# Replacements in an antibody Fv against a Woesebacteria carrier domain

The target is a carrier domain-containing protein from Candidatus Woesebacteria: MDSPDKLNIIKVKKILAEHLGIEPDDIELNDSLTEDLHMKPSDIVDFTVGLSSKGIETDKIDLTSIETLGDLLESLGYDIEY

The starting Fv, with heavy (HC) and light (LC) chains each numbered sequentially: VH: EVQLVESGGGLVKPGGSLKLSCTASGFTFSDYVMSWVRQTPEKRLEWVAFIQPRSGKTYYPDTVKGRFTISRDNAENTLYLQMSSLKSEDTAIYYCARNQGFGIRYWGLGTTLTVSS VL: DIQMTQSPSSLSASLGGRVTITCKASQDVSRFLAWYQHKPGKGPRLLIHYASTLQPGIPSRFSGSGSGRDYSFSISNLEPEDVATYYCLQLRRPYSFGAGTKLELK

The predicted pose of the binder on its target:
């Protein structure tokens, strides 16, 4: 049975993939949101608003230090295995 | 209430080393990015480093890269800054700070490092 | 790296007056810009983040605006407690501060 963090990570990856128009399997934890996934700063902000609208708590996120999806997931409070 | 208490400052000769500590309370320390920021005698503020909550991934400006190491102990709610090869330019008040949202939101009162012969 | 040019370096203004401080970035910082108040013996206090968003508990007489490279911060209806040094901070890595503006009352 998957841990709550693992299920939440899958959910966040799916939301991000839908936001980007790509498949969840094409996204890796070490992908740079800006350089590898080509997100502008405003795209990252919009994505986090989208997470909040889907019931994911985002108030702990530090939007200024996030480079990768892994960084974002850590800011959400999830345990990440790289 | 968020509290950040720095310690470990002092007087060090050029080329020396010193380790600063910051004890955090009033929040779940392991959930937040933490920073060190310093204020020089000229009253300029300079960001020194940050560290991710759990991976321990770090980032530094070129001015301190290779000489300073930020680290954390989440079990002890403590942030560290190991400084080596100290220069007179490193003289400053060092603040422990918690990042959140679009800024460095909470700051301690600072601890003073003086690098002088 | 992004350099911040903060102007003016110092201000003197009357109680009840209004002041404006500017920061110009050498590159687009996409509204990743904050304004801080700093008083001697205390840690800096976050006033405004994301260029224009007021922190909870900060009086509405503080305001911020701007986009791209050009940002402004204003204090209206100046009070004695506003005597401090004010800094902008851009938060595109690596982070950098403006040089600061020292505000005094006449």
């Amino acid at each position: 049975m998957d841990s709550p963090d693992k299920l939440n990570i899958i959910k966040v990856k799916k939301i991000l993939a839908e936001h980007l128009g790509i498949e969840p399997d094409d996204i890796e934890l070490n992908d740079s949101l800006t350089e590898d996934l080509h997100m502008k700063p405003s795209d990252i902000v919009d994505f986090t608003v989208g997470l909040s609208s889907k019931g994911i708590e985002t108030d702990k996120i530090d939007l200024t230090s996030i480079e990768t999806l892994g960084d974002l997931l850590e800011s959400l409070g999830y345990d990440i295995e790289y | 209430e968020v509290q950040l208490v720095e310690s470990g400052g002092g007087l060090v000769k050029p080329g020396g080393s010193l380790k600063l500590s910051c004890t955090a309370s009033g929040f779940t320390f392991s959930d937040y990015v933490m920073s060190w920021v310093r204020q020089t005698p000229e009253k300029r503020l300079e960001w020194v480093a940050f560290i991710q909550p759990r991976s321990g991934k770090t980032y530094y400006p070129d001015t301190v890269k290779g000489r300073f190491t930020i680290s954390r102990d989440n079990a002890e709610n403590t942030l560290y800054l190991q400084m080596s090869s100290l220069k007179s330019e490193d003289t400053a008040i060092y603040y422990c700070a918690r990042n959140q949202g679009f800024g460095i939101r909470y700051w301690g009162l600072g601890t003073t490092l003086t690098v002088s012969s | 790296d992004i350099q911040m040019t903060q102007s003016p370096s110092s201000l003197s203004a009357s109680l009840g007056g209004r002041v404006t401080i500017t920061c110009k970035a050498s590159q687009d910082v996409s509204r990743f810009l904050a304004w801080y108040q700093h008083k001697p013996g205390k840690g800096p206090r976050l006033l405004i983040h994301y260029a224009s968003t007021l922190q909870p508990g900060i009086p509405s007489r503080f305001s911020g605006s701007g986009s791209g490279r050009d940002y402004s911060f204003s204090i209206s209806n100046l009070e004695p407690e506003d005597v401090a040094t004010y800094y902008c901070l851009q938060l595109r890595r690596p982070y950098s501060f403006g040089a600061g503006t020292k505000l005094e009352l006449k």

All structures and binding outcomes here are computed predictions, untested by experiment.

## Design 1: LC S30K + LC Y95R

In the starting Fv, LC S30 rests against target P41, while LC Y95 packs against target T64 and hydrogen-bonds to its side chain and backbone. The pair is predicted to diminish binding sharply. No reliable pose emerges, so the cause is unclear, although losing the T64 contacts is a plausible contributor.

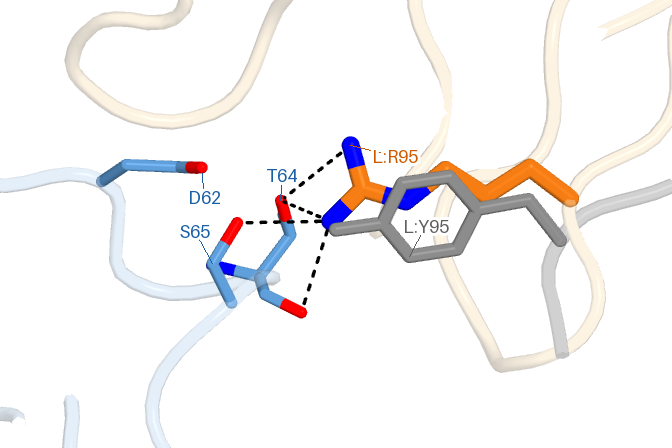
LC Y95R, with the old side chain in gray, the new one in orange, and target D62, T64 and S65 in blue. Throughout, dashed lines are the polar contacts of just the one model drawn; the discussion ignores those that don't recur across predictions.

## Design 2: HC F50L

HC F50 lies against target S65. Leucine here brings a large predicted loss. It still touches S65, while LC R93 trades its backbone bond at target I66 for contact with S65 and a salt bridge to target E67. The broad aromatic ring may seat this stretch better than a branched side chain does.

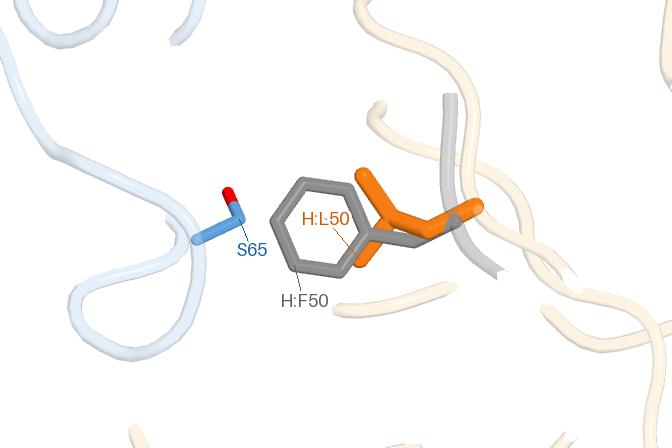
HC F50L beside target S65.

## Design 3: HC F102N + LC S30I

HC F102 covers target V45 and L63, and LC S30 contacts target P41. The design underperforms badly in silico. LC I30 retains P41, but HC N102 exchanges hydrophobic packing for a hydrogen bond to the L63 backbone, which HC G101 stops binding. A polar amide probably suits this nonpolar patch poorly, though neither replacement is tested alone.

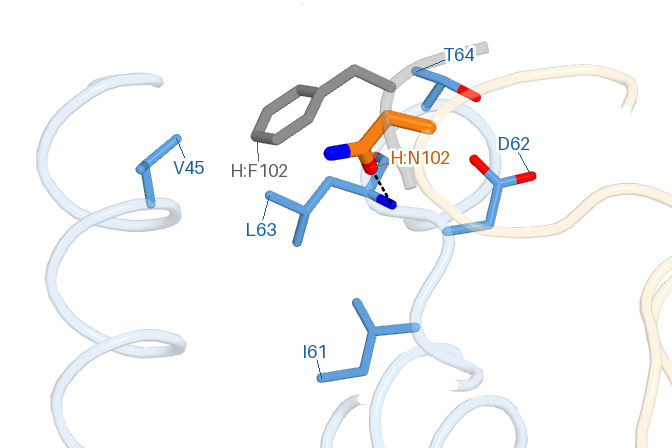
HC F102N with target V45, I61, D62, L63 and T64.

## Design 4: LC S30D

This replacement puts a negative charge at LC S30, next to target P41. Predicted binding is essentially unchanged, and the starting Fv remains the current lead. Aspartate touches P41 as serine does, apparently finding no partner for its charge.

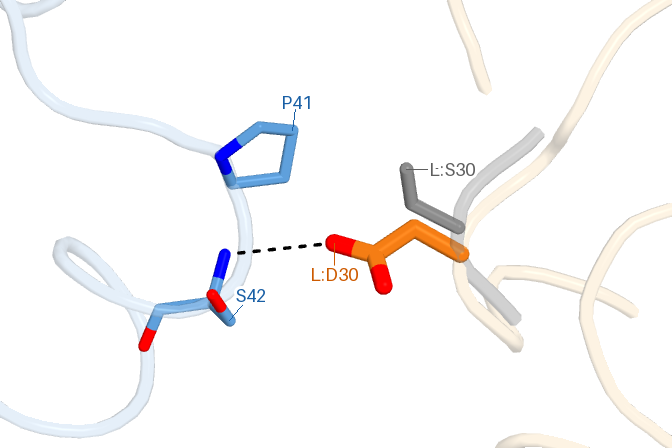
LC S30D near target P41 and S42.

## Design 5: HC D31S + HC R54F

HC D31 forms a salt bridge with target K60. HC R54 forms one with target D79 and uses its backbone to hydrogen-bond to target E74. The predicted effect is strongly negative, and the complex cannot be modelled with confidence. Removing complementary charges may be responsible, but the share of each replacement is unknown.

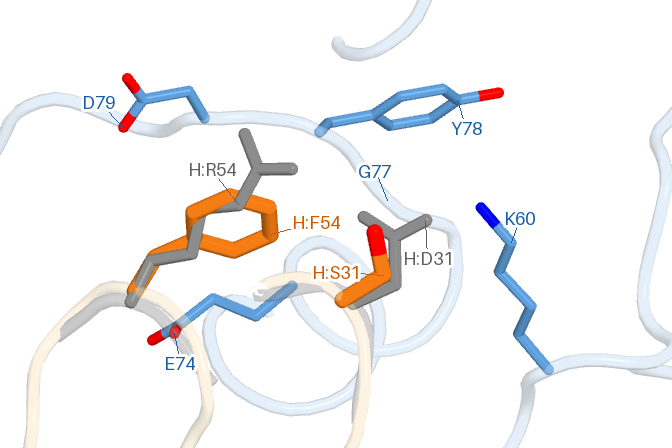
HC R54F and HC D31S with target K60, E74, G77, Y78 and D79.

## Design 6: HC R54Y + LC Y95H

HC R54 engages target E74 and D79, while LC Y95 holds target T64. Replacing them together gives a large predicted loss, with no dependable pose to inspect. Tyrosine lacks arginine's charge and histidine lacks tyrosine's reach, and either could matter.

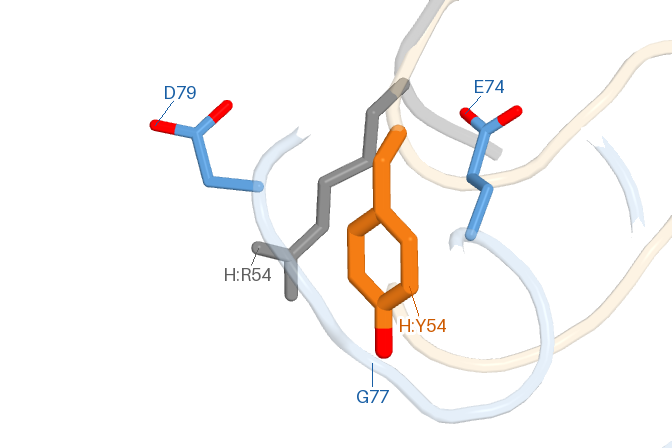
HC R54Y with target E74, G77 and D79.

## Design 7: HC Q52R + LC S30D

HC Q52 hydrogen-bonds to the target S65 backbone and leans on target D71; LC S30 touches target P41. This combination is predicted to boost binding and becomes the current lead.

HC R52 keeps the glutamine's contacts and adds salt bridges to target D71 and E74, plus hydrogen bonds to target S65, S75 and the D71 backbone. LC D30 now bonds to the target S42 backbone and LC Y50 meets target V45, although LC R93 and LC Y95 release the backbones of target I66 and T64, respectively. Since LC S30D alone is neutral, arginine is the likelier source of the gain, perhaps through fuller engagement of this acidic patch.

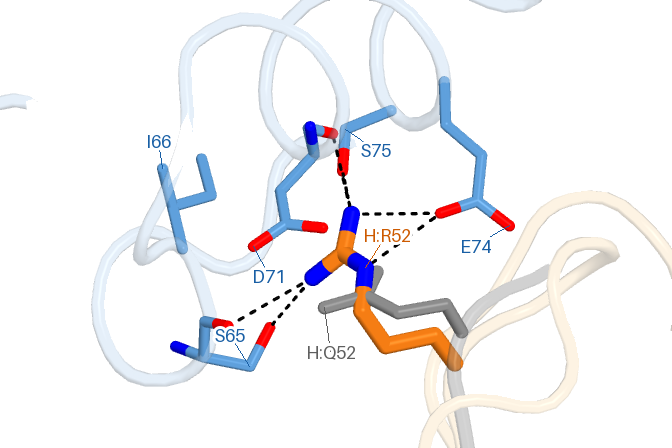
HC Q52R among target S65, I66, D71, E74 and S75.

## Design 8: LC A51G + LC R92L

LC A51 has no persistent target contact, and LC R92 only grazes target P41. The design outperforms the current lead in silico, so both replacements are carried forward. LC L92 settles against P41, while LC G51 still lacks a steady partner. LC D30 also gains packing and a side-chain hydrogen bond with target S42, and LC F32 reaches target L63. Leucine plausibly suits the nonpolar proline ring, but an indirect contribution from glycine cannot be excluded.

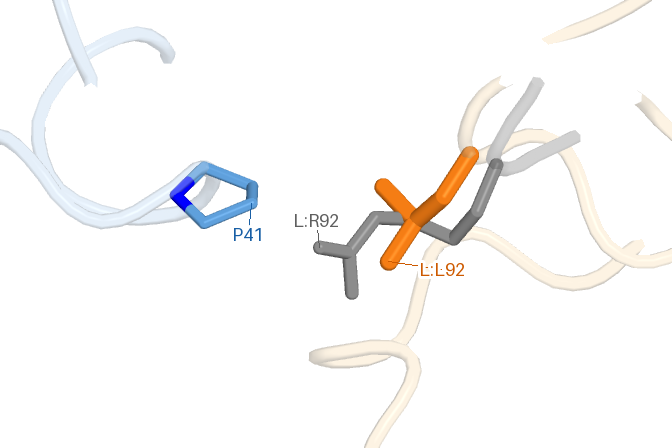
LC R92L beside target P41.

## Design 9: HC N99R + HC G101D

HC N99 packs against and hydrogen-bonds to target D62, while the HC G101 backbone pairs with that of target I61 and L63. The result is a steep predicted loss, without a credible pose. Arginine may be too long for the D62 contact, or aspartate may be repelled by target D59 and D62.

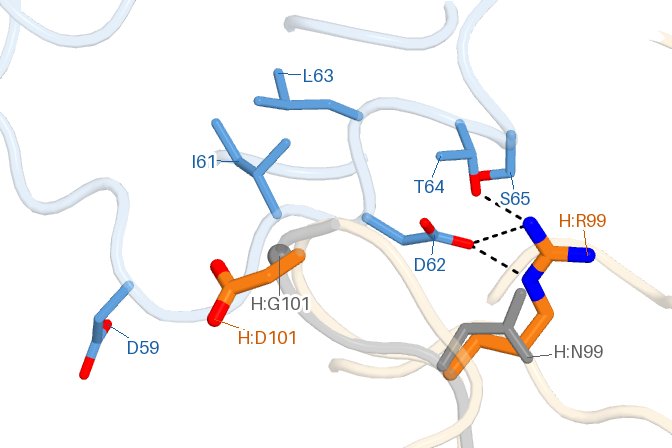
HC G101D and HC N99R with target D59, I61, D62, L63, T64 and S65.

## Design 10: HC F102L

The HC F102 ring sits over target V45 and L63. The predicted effect of leucine is positive, and it joins the current lead. HC L102 covers the same residues; elsewhere, HC R54 gains packing against target E74 and LC F32 loses L63. The patch appears to need hydrophobicity rather than aromaticity, though the contacts do not clearly explain leucine's advantage.

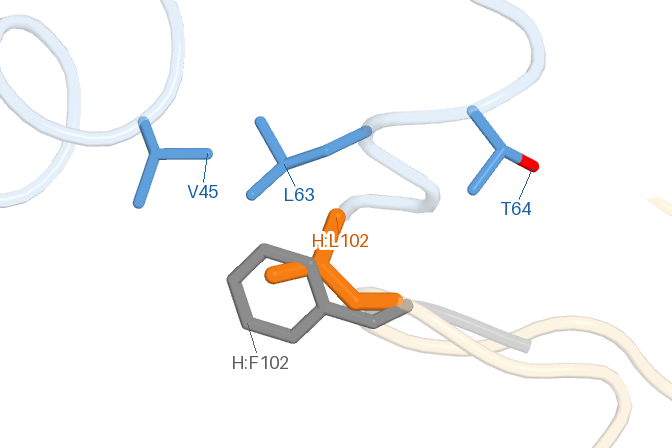
HC F102L with target V45, L63 and T64.

## Design 11: HC Y32F + HC K57R

HC Y32 lies along target K60, and HC K57 forms a salt bridge with target D71. The design performs on a par with the current lead in silico and is not adopted. The new residues preserve these interactions, though HC P53 loses touch with target E74. Retaining the ring and the positive charge seems sufficient.

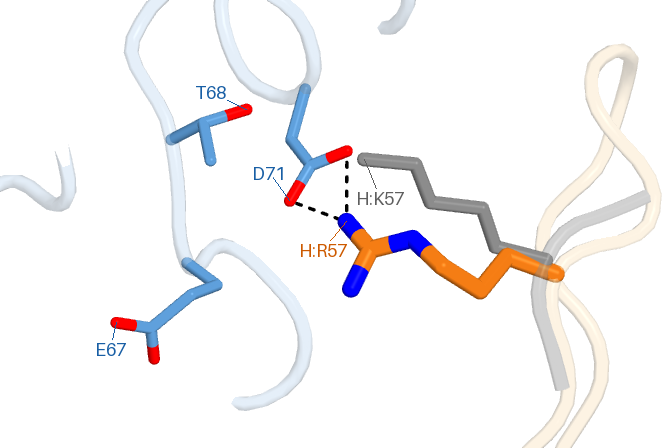
HC K57R near target E67, T68 and D71.

## Design 12: HC Y32D + LC R93T

HC Y32 contacts target K60, while LC R93 hydrogen-bonds to the target T64 backbone. These replacements are predicted to diminish binding greatly. HC D32 makes no lasting contact and LC T93 merely brushes T64, although LC Y95 regains its bond to that backbone. HC D31 also loses K60, and HC Q100 loses its bond to target D59, suggesting disruption beyond the replaced residues.

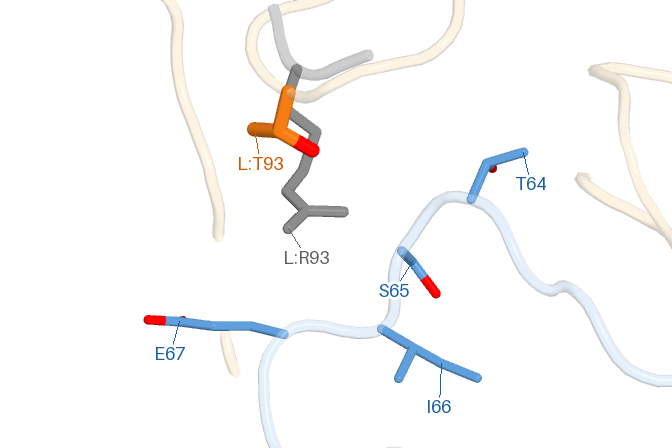
LC R93T with target T64, S65, I66 and E67.

## Design 13: HC R52H + HC G101Q

HC R52 links target S65, D71, E74 and S75, and HC G101 binds the backbone of target I61 and L63. The predicted effect is neutral, so the current lead stands. HC H52 still contacts S65 and D71 but lacks the salt bridges. HC Q101 preserves the backbone pairing, packs against target D59 and bonds to the target T58 and D59 backbones. These additions may offset the loss of arginine, or histidine may itself be adequate.

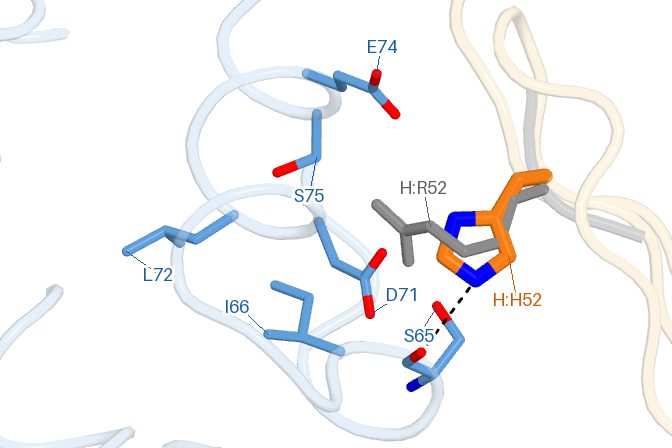
HC R52H among target S65, I66, D71, L72, E74 and S75.

## Design 14: HC K57H

HC K57 pairs its charge with target D71. Histidine leaves predicted binding about level and is not retained. It only skims target D71 and Y82, and HC P53, R54 and S55 lose some contacts with target E74. The lysine's salt bridge thus appears dispensable, possibly because HC R52 also engages D71.

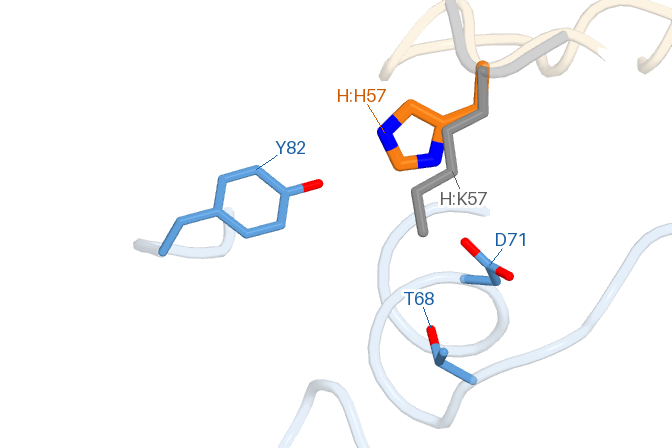
HC K57H near target T68, D71 and Y82.

## Design 15: HC Y32F + LC L91F

HC Y32 rests on target K60, and LC L91 on target T64. The design underperforms severely in silico and yields no trustworthy pose. Because HC Y32F is tolerated in design 11, suspicion falls on LC L91F, whose larger ring may crowd T64.

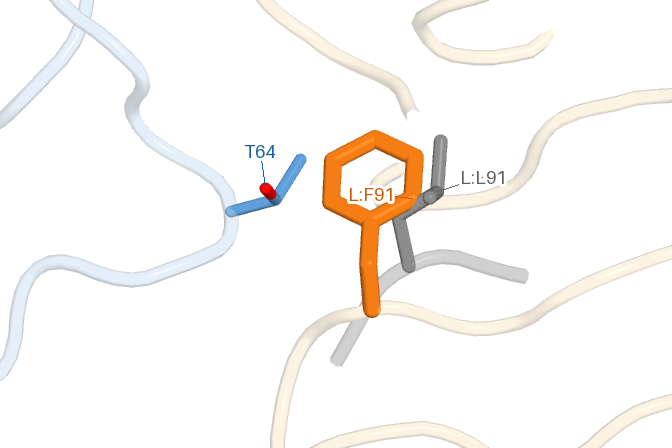
LC L91F beside target T64.

## Design 16: HC R52P + LC Y95D

HC R52 bonds with target S65, D71, E74 and S75, while LC Y95 packs against and hydrogen-bonds to target T64. A large predicted loss follows. HC P52 scarcely reaches E74, LC D95 has no stable contact, and LC F32 loses T64 as well. The shorter side chains probably leave both regions undersupported, and proline may also distort its loop.

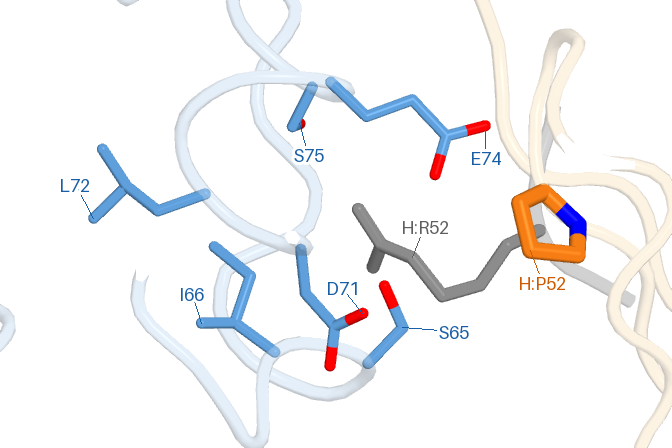
HC R52P with target S65, I66, D71, L72, E74 and S75.

## The resulting Fv and what the target favors

Design 10, carrying HC Q52R + HC F102L + LC S30D + LC A51G + LC R92L, is the best overall. Its interface is modelled with confidence, and it far outperforms the starting Fv in silico.

Its sequence is: VH: EVQLVESGGGLVKPGGSLKLSCTASGFTFSDYVMSWVRQTPEKRLEWVAFIRPRSGKTYYPDTVKGRFTISRDNAENTLYLQMSSLKSEDTAIYYCARNQGLGIRYWGLGTTLTVSS VL: DIQMTQSPSSLSASLGGRVTITCKASQDVDRFLAWYQHKPGKGPRLLIHYGSTLQPGIPSRFSGSGSGRDYSFSISNLEPEDVATYYCLQLLRPYSFGAGTKLELK

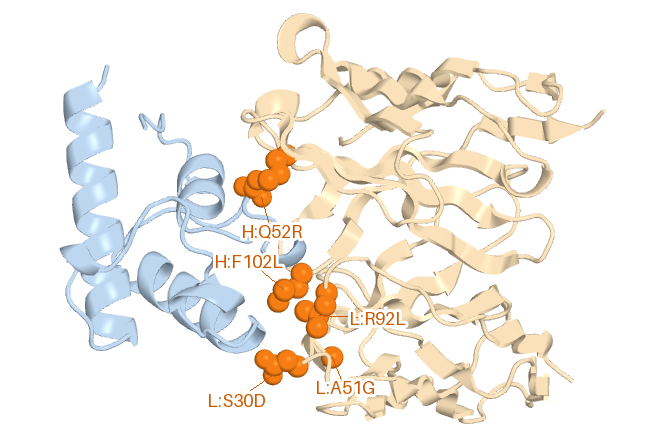
The final complex, with the target in pale blue, the Fv in pale orange and side chains that differ from the start as orange spheres.

The predictions favor a binder that closely follows target residues D59 to S65. HC G101 supplies backbone pairing, HC N99 an amide for target D62, and HC F50 a ring against target S65. Target T64 is best served by LC F32, L91, R93 and Y95, and target K60 by acidic HC D31 beside an aromatic HC residue 32.

Around this core, the models favor leucine at HC 102 for target V45 and L63, leucine at LC 92 for target P41, and arginine at HC 52 for target D71 and E74. Aspartate fits at LC 30 near target S42, and HC 57 is permissive.

The clearest replacement to avoid is HC F50L. On the less certain evidence of paired replacements, the predictions also disfavor a polar HC 102, a bulkier LC 91, an acidic HC 32 or HC 101, proline at HC 52, and giving up HC R54 or LC Y95.